Shaping a nanobody against a KOW domain-containing protein

The starting design is a nanobody of 124 residues, modelled with all three of its binding loops, CDR1, CDR2 and CDR3, against a KOW domain-containing protein.

Target sequence: MKFTTGKYVEVNGTKFYQGERVQVVSKSGQGYVGRIIDIDDNSIHLNVIGISWEIQAFFDTIEYIGRAE

Starting nanobody: QVQLVESVGGLVQPGDSLRLSCAASGPTANKYSYAWFRQVPGKEREFVSHILSERRIKYADSVEGRFTISRDSAKRTVYLQMNTLAPEDTAAYYCAAINWARAGRPPEEAVDSWGQGTLVTVSS

In silico complex, binder last:
């Protein structure tokens, strides 16, 4: 799985932009649905309803990312 | 796994400044975000600050404007600059490695590794 940074992340030809709702699943199997609020060189940052902590999901710990609707 | 070692704290006077450091080691150190917590004896550990990136930093209301968290990735070190210290800041300070996969749990359960804790005493 390959990521590019900036205002979007690209995974296998699919771009995920800041502001989009996504599902992320960690390599340990735990998953969240949240809004991308920032993207940096090694991670995406998510807000998830019901979680008071901002989530920083590191690219190399992500098993799956998909658009949520 | 990540191992965390805090610098030595200290005894200071009200109005003084103190800088804490936390050295992170291990092959997964770059796969965590980092936070500082503190604990007054007999009370629950409380959140102080969390650094995710230079652009994404959070502080507890009680320390905002006085404390600054930063990170030097090259040195694998997290810092807490504590200015304008008051007796209410007296506590054991803990560095913590935050695992995003456990974020749906209480904050202390999202921590994969804690530092040993370092005592900061501000005289009254």
């Amino acid at each position: 799985m390959k990521f590019t940074t900036g205002k979007y992340v690209e995974v296998n030809g699919t771009k995920f932009y800041q502001g989009e709702r996504v599902q992320v699943v960690s390599k340990s199997g735990q998953g969240y649905v949240g809004r991308i609020i920032d993207i940096d060189d090694n991670s995406i940052h998510l807000n998830v309803i019901g979680i008071s902590w901002e989530i920083q999901a590191f690219f190399d710990t992500i098993e799956y990312i998909g658009r949520a609707e | 796994q990540v191992q965390l070692v805090e610098s030595v704290g200290g005894l200071v006077q009200p109005g003084d400044s103190l800088r804490l450091s936390c050295a992170a080691s291990g092959p997964t150190a770059n796969k965590y975000s980092y936070a500082w917590f503190r604990q007054v004896p007999g009370k629950e550990r409380e959140f102080v600050s969390h650094i995710l990136s230079e652009r994404r930093i959070k502080y507890a209301d009680s320390v905002e404007g006085r404390f600054t968290i930063s990170r030097d990735s090259a040195k694998r070190t997290v810092y807490l600059q504590m200015n304008t210290l008051a007796p209410e800041d007296t506590a054991a300070y803990y560095c913590a490695a935050i695992n995003w996969a456990r974020a749906g749990r209480p904050p202390e359960e999202a921590v994969d590794s804690w530092g040993q804790g370092t005592l900061v005493t501000v005289s009254s």

Residues are numbered sequentially along each chain, not by an antibody scheme. In CDR1, the binder's K31 forms a salt bridge with target D60. In CDR2, L52 lies across the target strands at H45, E54 and Q56, while R55 and R56 pair with target D38 and E54, respectively. In CDR3, W100 rests among target V24, S26, Y32, I55, Q56, A57 and I62, and the backbone just beyond it hydrogen-bonds to Y32. The binder's H50, I98 and P107 gather around W53, on a target loop.

The structures are computed, and the effect of each mutation is read from a model's assessment of the interface, not measured. Each mutant is made from the working design, the best so far, and compared with it. Mutations always refer to the binder.

What does L52Q do in CDR2? Predicted binding is weaker. The leucine lies against target H45, E54 and Q56, with its backbone hydrogen-bonded to Q56, whereas the glutamine mutant cannot be placed with confidence. A polar amide may be a poor substitute for a compact hydrocarbon over these strands. L52 stays.

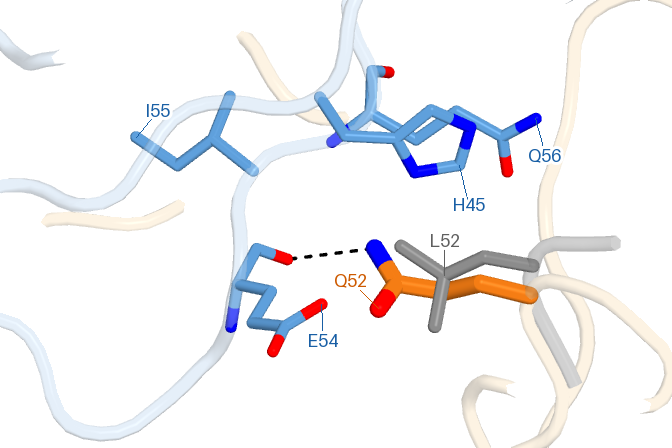
L52Q beside target H45, E54, I55 and Q56, with the old side chain gray, the new one orange and the target's residues blue. Here and below, any dashes link polar atoms that lie close in one sampled model; the text counts only contacts that most of the models share.

How does R102L, in CDR3, fare? It is predicted to bind far better. Arginine and leucine both only graze target Y32, so the contacts do not explain the gain. The mutation removes a positive charge and a flexible side chain, and any benefit may be indirect. This mutant becomes the working design.

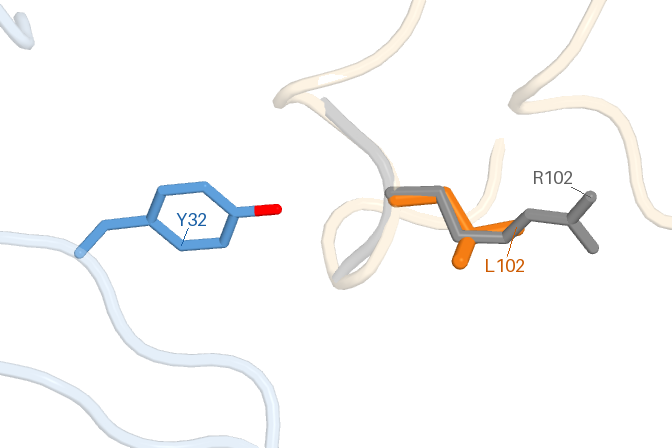
R102L with target Y32.

What follows from P106Y, further along CDR3? The modelled interaction gets stronger. The proline has no lasting contact with the target, while the tyrosine rests against S52. Nearby contacts shift too: the backbone of binder G104 switches its hydrogen bond from target Y32 to W53, W100 gains a backbone bond to Y32, R105 pairs backbone to backbone with S52, and A101 leaves Q30. Replacing the rigid proline may let CDR3 settle along the target loop. P106Y joins R102L in the working design.

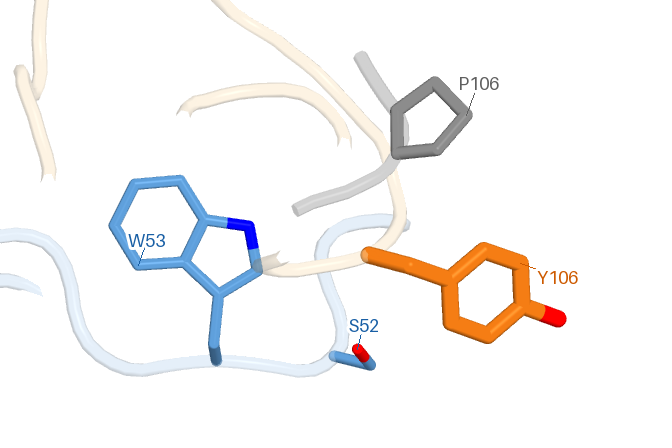
P106Y with target S52 and W53.

What happens with L52T+P107V, in CDR2 and CDR3? Predicted binding is much weaker. Binder L52 covers target H45, E54 and Q56, and P107 leans on W53, but the mutant has no reliable docked position. Threonine is shorter and more polar than leucine, and valine lacks proline's ring. Either change could be responsible, and neither is kept.

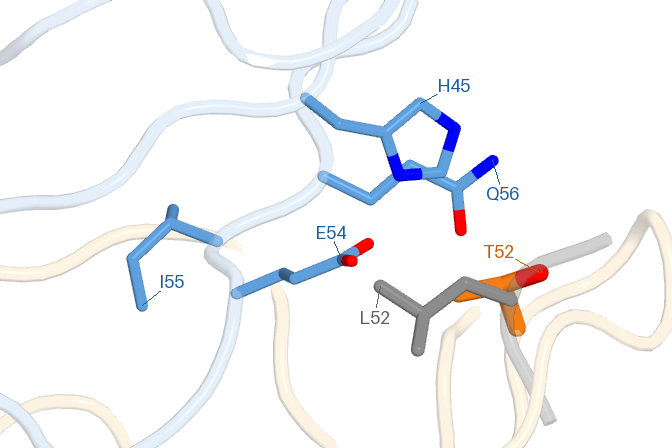
L52T, one of the two mutations, with target H45, E54, I55 and Q56.

What is the effect of W100D in CDR3? This mutant is far less likely to bind, by the model. The tryptophan spreads over a largely nonpolar patch that includes target V24, Y32, I55, A57 and I62, and hydrogen-bonds to T61. With aspartate, the model finds no convincing complex. A small charged group probably cannot cover that patch and would be costly to bury, so W100 remains.

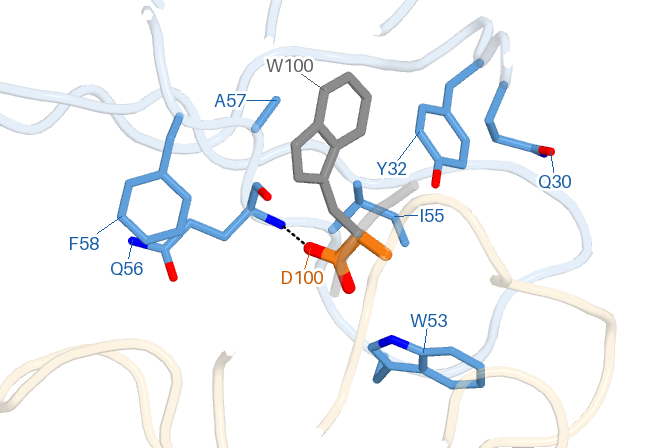
W100D with target residues including Y32, I55, Q56 and A57.

How does the design respond to R56Y in CDR2? The mutation is predicted to diminish binding sharply. The arginine lies along target I37, D38 and H45 and forms a salt bridge with E54. Tyrosine still touches I37, D38 and H45, and adds a hydrogen bond to the I37 backbone, but loses E54. This acidic part of the target seems to value a positive charge above an extra hydrogen bond. The arginine is retained.

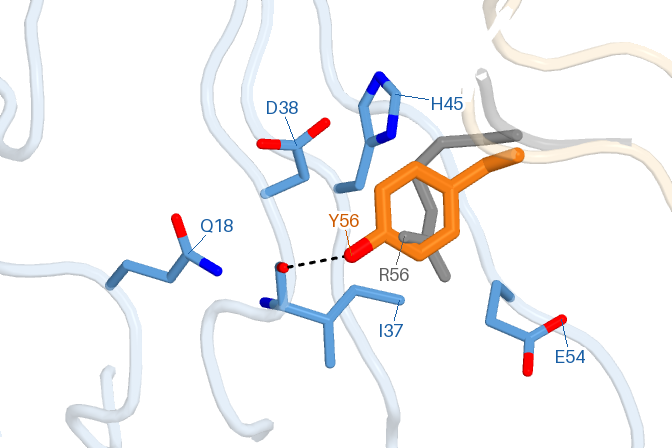
R56Y with target I37, D38, H45 and E54.

What about K31E, in CDR1? The modelled interaction gets much weaker. The lysine touches target D60 and T61 and forms a salt bridge with D60, while the mutant's placement is uncertain. Glutamate cannot make that bridge and would set one acid beside another, a likely reason for the loss. K31 stays.

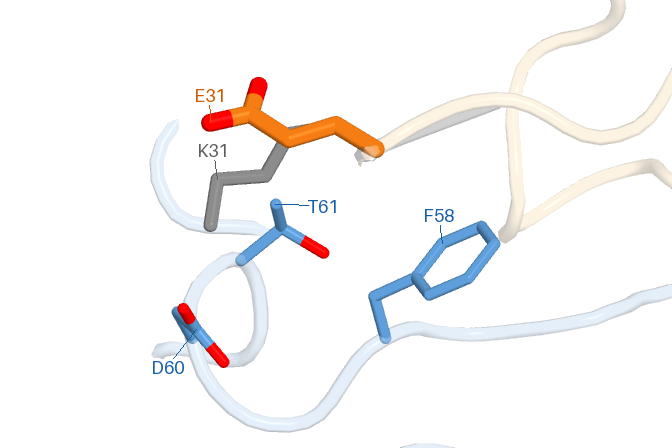
K31E laid onto the earlier design's pose, with target F58, D60 and T61.

Where does W100V, in CDR3, leave the design? It is predicted to bind far worse, and it is dropped. No dependable pose replaces the tryptophan's broad contact with the patch around target Y32 and I55. Valine is uncharged and nonpolar, so burying a charge cannot be the whole problem at this position. It is probably too small, and its side chain cannot hydrogen-bond to T61.

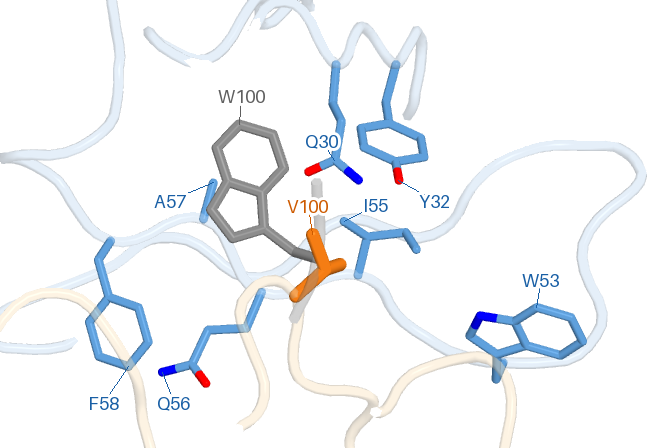
W100V with target residues including Y32, I55, Q56 and A57.

And W100M, at the same position? Predicted binding is again much weaker, and the model cannot settle on a complex. Methionine is longer and more adaptable than valine, but it has neither a flat ring nor a hydrogen-bond donor in its side chain. The substitutions together suggest that the patch suits tryptophan's size and shape, beyond its greasiness. W100 is kept.

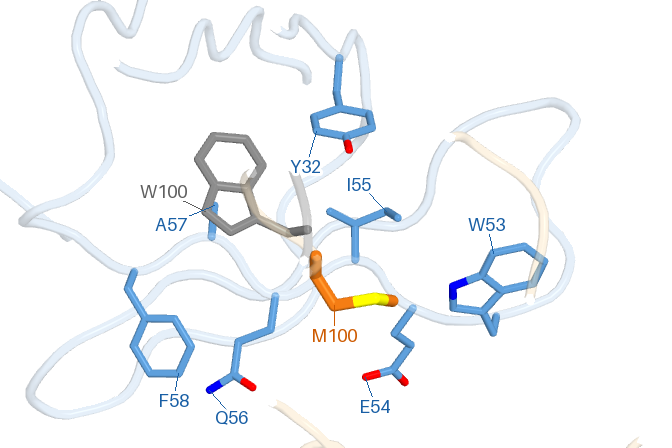
W100M with target residues including Y32, I55, Q56 and A57.

What does L52I do in CDR2? It is predicted to diminish binding greatly. Isoleucine touches target H45, E54 and Q56 just as leucine does, but the backbone hydrogen bond to Q56 disappears. The two side chains have the same atoms, so shape is the likely issue: isoleucine branches closer to the backbone and may sit differently against the strand. Leucine stays.

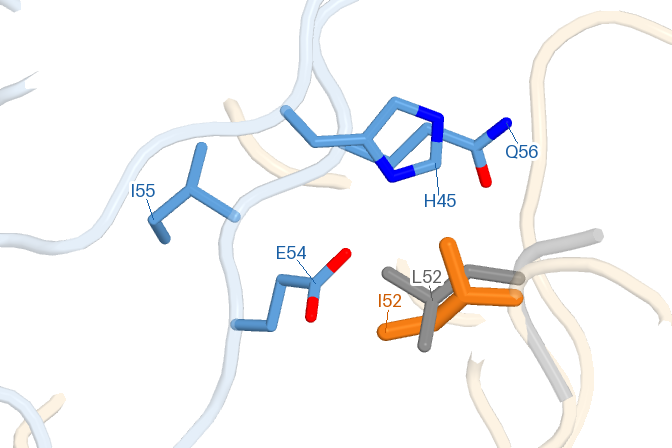
L52I with target H45, E54, I55 and Q56.

How does G104P, in CDR3, turn out? The mutant is much less likely to bind, by the model. The glycine's backbone hydrogen bond to target W53 gives way to simple contact between the proline and W53, and neighbouring binder R105 loses its backbone bonds to S52. Proline restricts the backbone, which may keep CDR3 from following the target loop. The mutation is discarded.

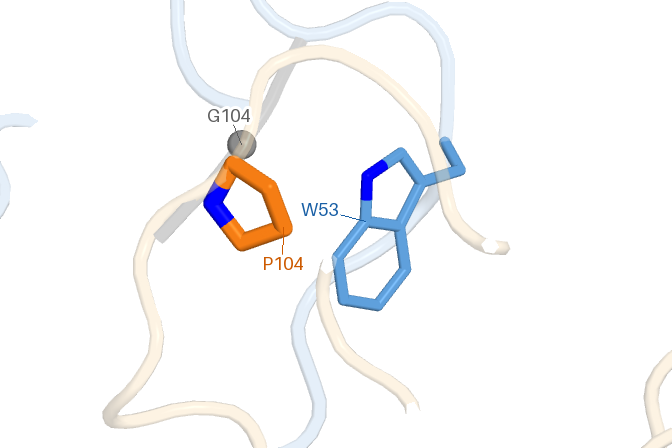
G104P with target W53.

What comes of E54N+L102R, which alters CDR2 and returns position 102 to arginine? Predicted binding is stronger. The binder's position 54 makes no steady target contact as either residue, and position 102 still only brushes target Y32, so direct contacts give no explanation. Both mutations make the binder more positive, which might suit the target's acidic residues, but the opposite change at 102 was strongly favored earlier. Neither can be credited alone. Both are carried forward, leaving the working design with E54N and P106Y relative to the start.

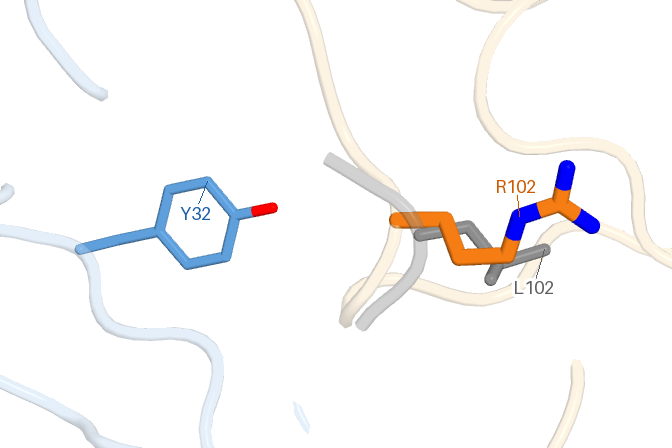
L102R, one of the two mutations, with target Y32.

What is the result of K31T+L52V, in CDR1 and CDR2? The pair is predicted to bind far worse and is not kept. Threonine still touches target T61 but has no salt bridge to D60. Valine keeps H45, E54 and the backbone bond to Q56, but misses I55, which leucine reaches in the working design. Elsewhere, binder K58 gains a hydrogen bond to the backbone of target S52, and Y106 loses its backbone bond to W53. The lost charge and the shorter side chain may both contribute.

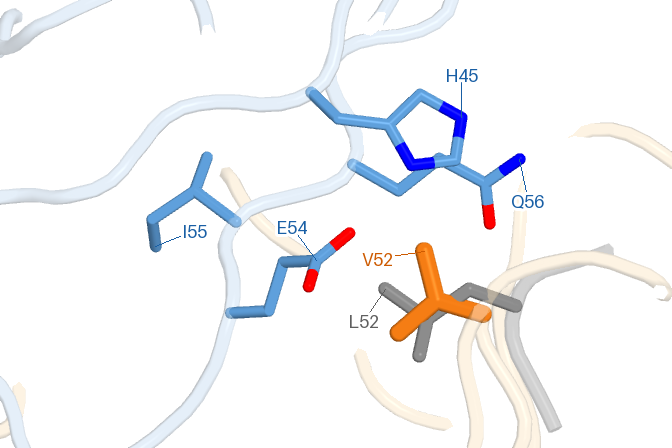
L52V, one of the two mutations, with target H45, E54, I55 and Q56.

What does G104P do in the current working design? The modelled interaction gets far weaker here too. This time the backbone bond from position 104 to target W53 survives, so its loss cannot explain both results. Instead, binder A103 loses contact with W53, Y106 loses its backbone bond to W53, and R56 loses a salt bridge to D38, though W100 gains contact with T61. In both settings proline seems to disturb its neighbours' fit, and G104 stays.

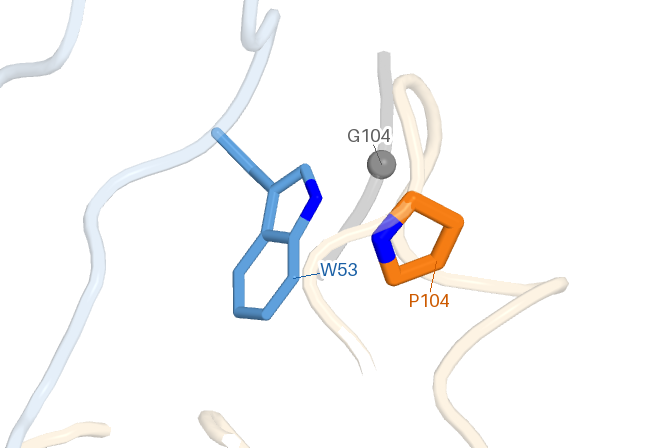
G104P with target W53.

How does R102F+P107R, both in CDR3, compare? Predicted binding is much weaker, with no trustworthy arrangement of the two proteins. In the working design, R102 hardly meets target Y32, while P107 sits against W53. Trading that compact ring for a long charged side chain is a plausible cause, but the phenylalanine's effect cannot be separated from it. Both mutations are dropped.

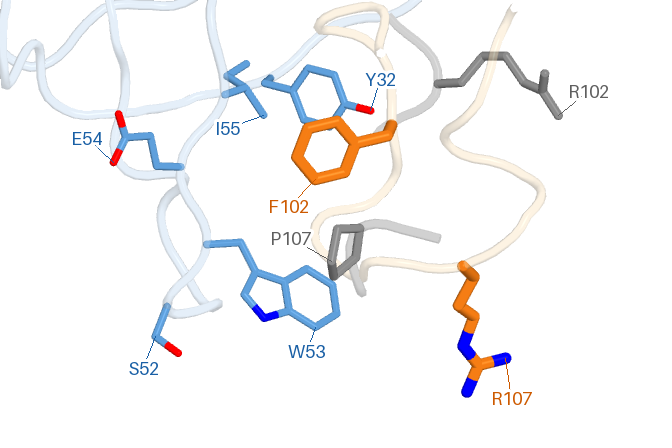
R102F+P107R with target Y32, S52, W53, E54 and I55.

What happens with R105H+A110S, also in CDR3? This mutant is predicted to bind worse. Histidine preserves the arginine's backbone bonds to target S52, rests against that residue and adds a hydrogen bond to the G50 backbone. Serine touches W53 as alanine does. Binder W100 gains contact with T61, while Y106 loses its backbone bond to W53. That lost bond, the reduced positive charge or a hydroxyl beside W53 could matter, but the contacts single out no cause. The working design is unchanged.

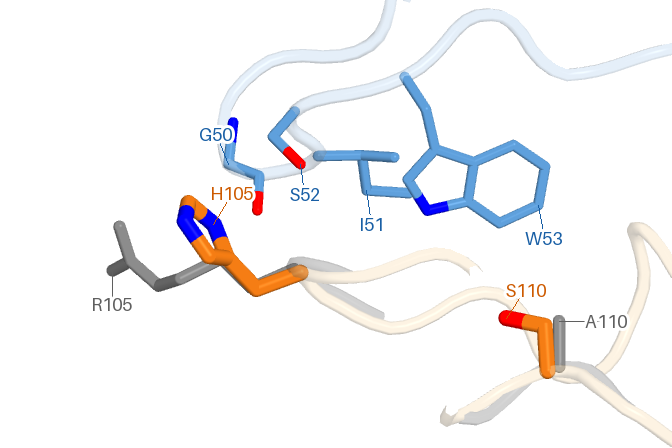
R105H+A110S with target G50, I51, S52 and W53.

What does G104D do in CDR3? It is far less likely to bind, by the model. The aspartate hydrogen-bonds to target Y32, but the glycine's backbone bond to W53 is gone. Together with the proline results, this suggests that the turn depends on glycine's small size and backbone freedom. G104 remains.

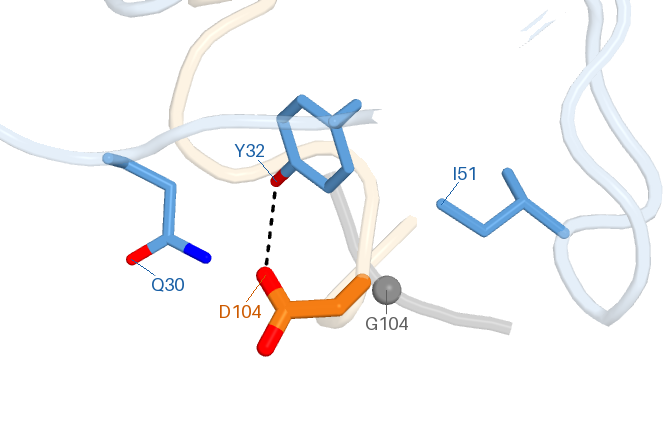
G104D with target Q30, Y32 and I51.

How does W100D fare in the current working design? Once again, it is predicted to diminish binding severely. The tryptophan covers the patch around target Y32 and I55 and hydrogen-bonds to T61, and without it the model offers no confident placement. The updated design appears to depend on this side chain too, and the mutation is discarded.

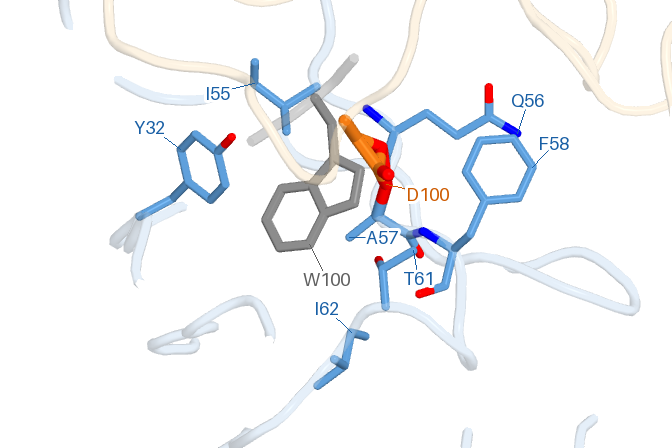
W100D with target residues including Y32, I55, A57, T61 and I62.

The best design overall is the one reached with E54N+L102R. It differs from the start by E54N+P106Y, has a confidently modelled interface and is predicted to bind far better than the starting nanobody.

Final nanobody: QVQLVESVGGLVQPGDSLRLSCAASGPTANKYSYAWFRQVPGKEREFVSHILSNRRIKYADSVEGRFTISRDSAKRTVYLQMNTLAPEDTAAYYCAAINWARAGRYPEEAVDSWGQGTLVTVSS

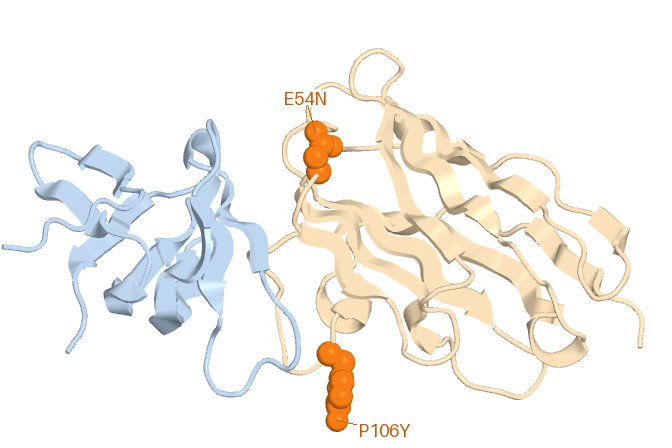
The final complex, with the target pale blue, the binder pale orange and the side chains that differ from the start as orange spheres.

Against this target, the predictions favor tryptophan at binder position 100, covering the patch formed by target V24, Y32, I55, A57 and I62 and hydrogen-bonding to T61. They favor leucine at 52, over target H45, E54, I55 and Q56, where even isoleucine falls well short. They also favor positive side chains facing the target's acids: K31 at D60, and R56 at D38 and E54, with R55 also pairing with D38 despite lying near the like charge of target K7.

Along the target's S52 and W53, the predictions favor a CDR3 that can make backbone hydrogen bonds, with glycine at 104 and tyrosine in place of proline at 106. Binder P107, R105 and A110 are reasonable to keep, though they were changed only in paired mutants. The preferences at binder positions 54 and 102 remain unresolved, since neither has a firm contact and asparagine at 54 was never tried alone.

The changes to avoid, by the model, are smaller side chains at 100, polar ones or ones that branch next to the backbone at 52, an acid at 31, loss of the arginine at 56, and proline or aspartate at 104.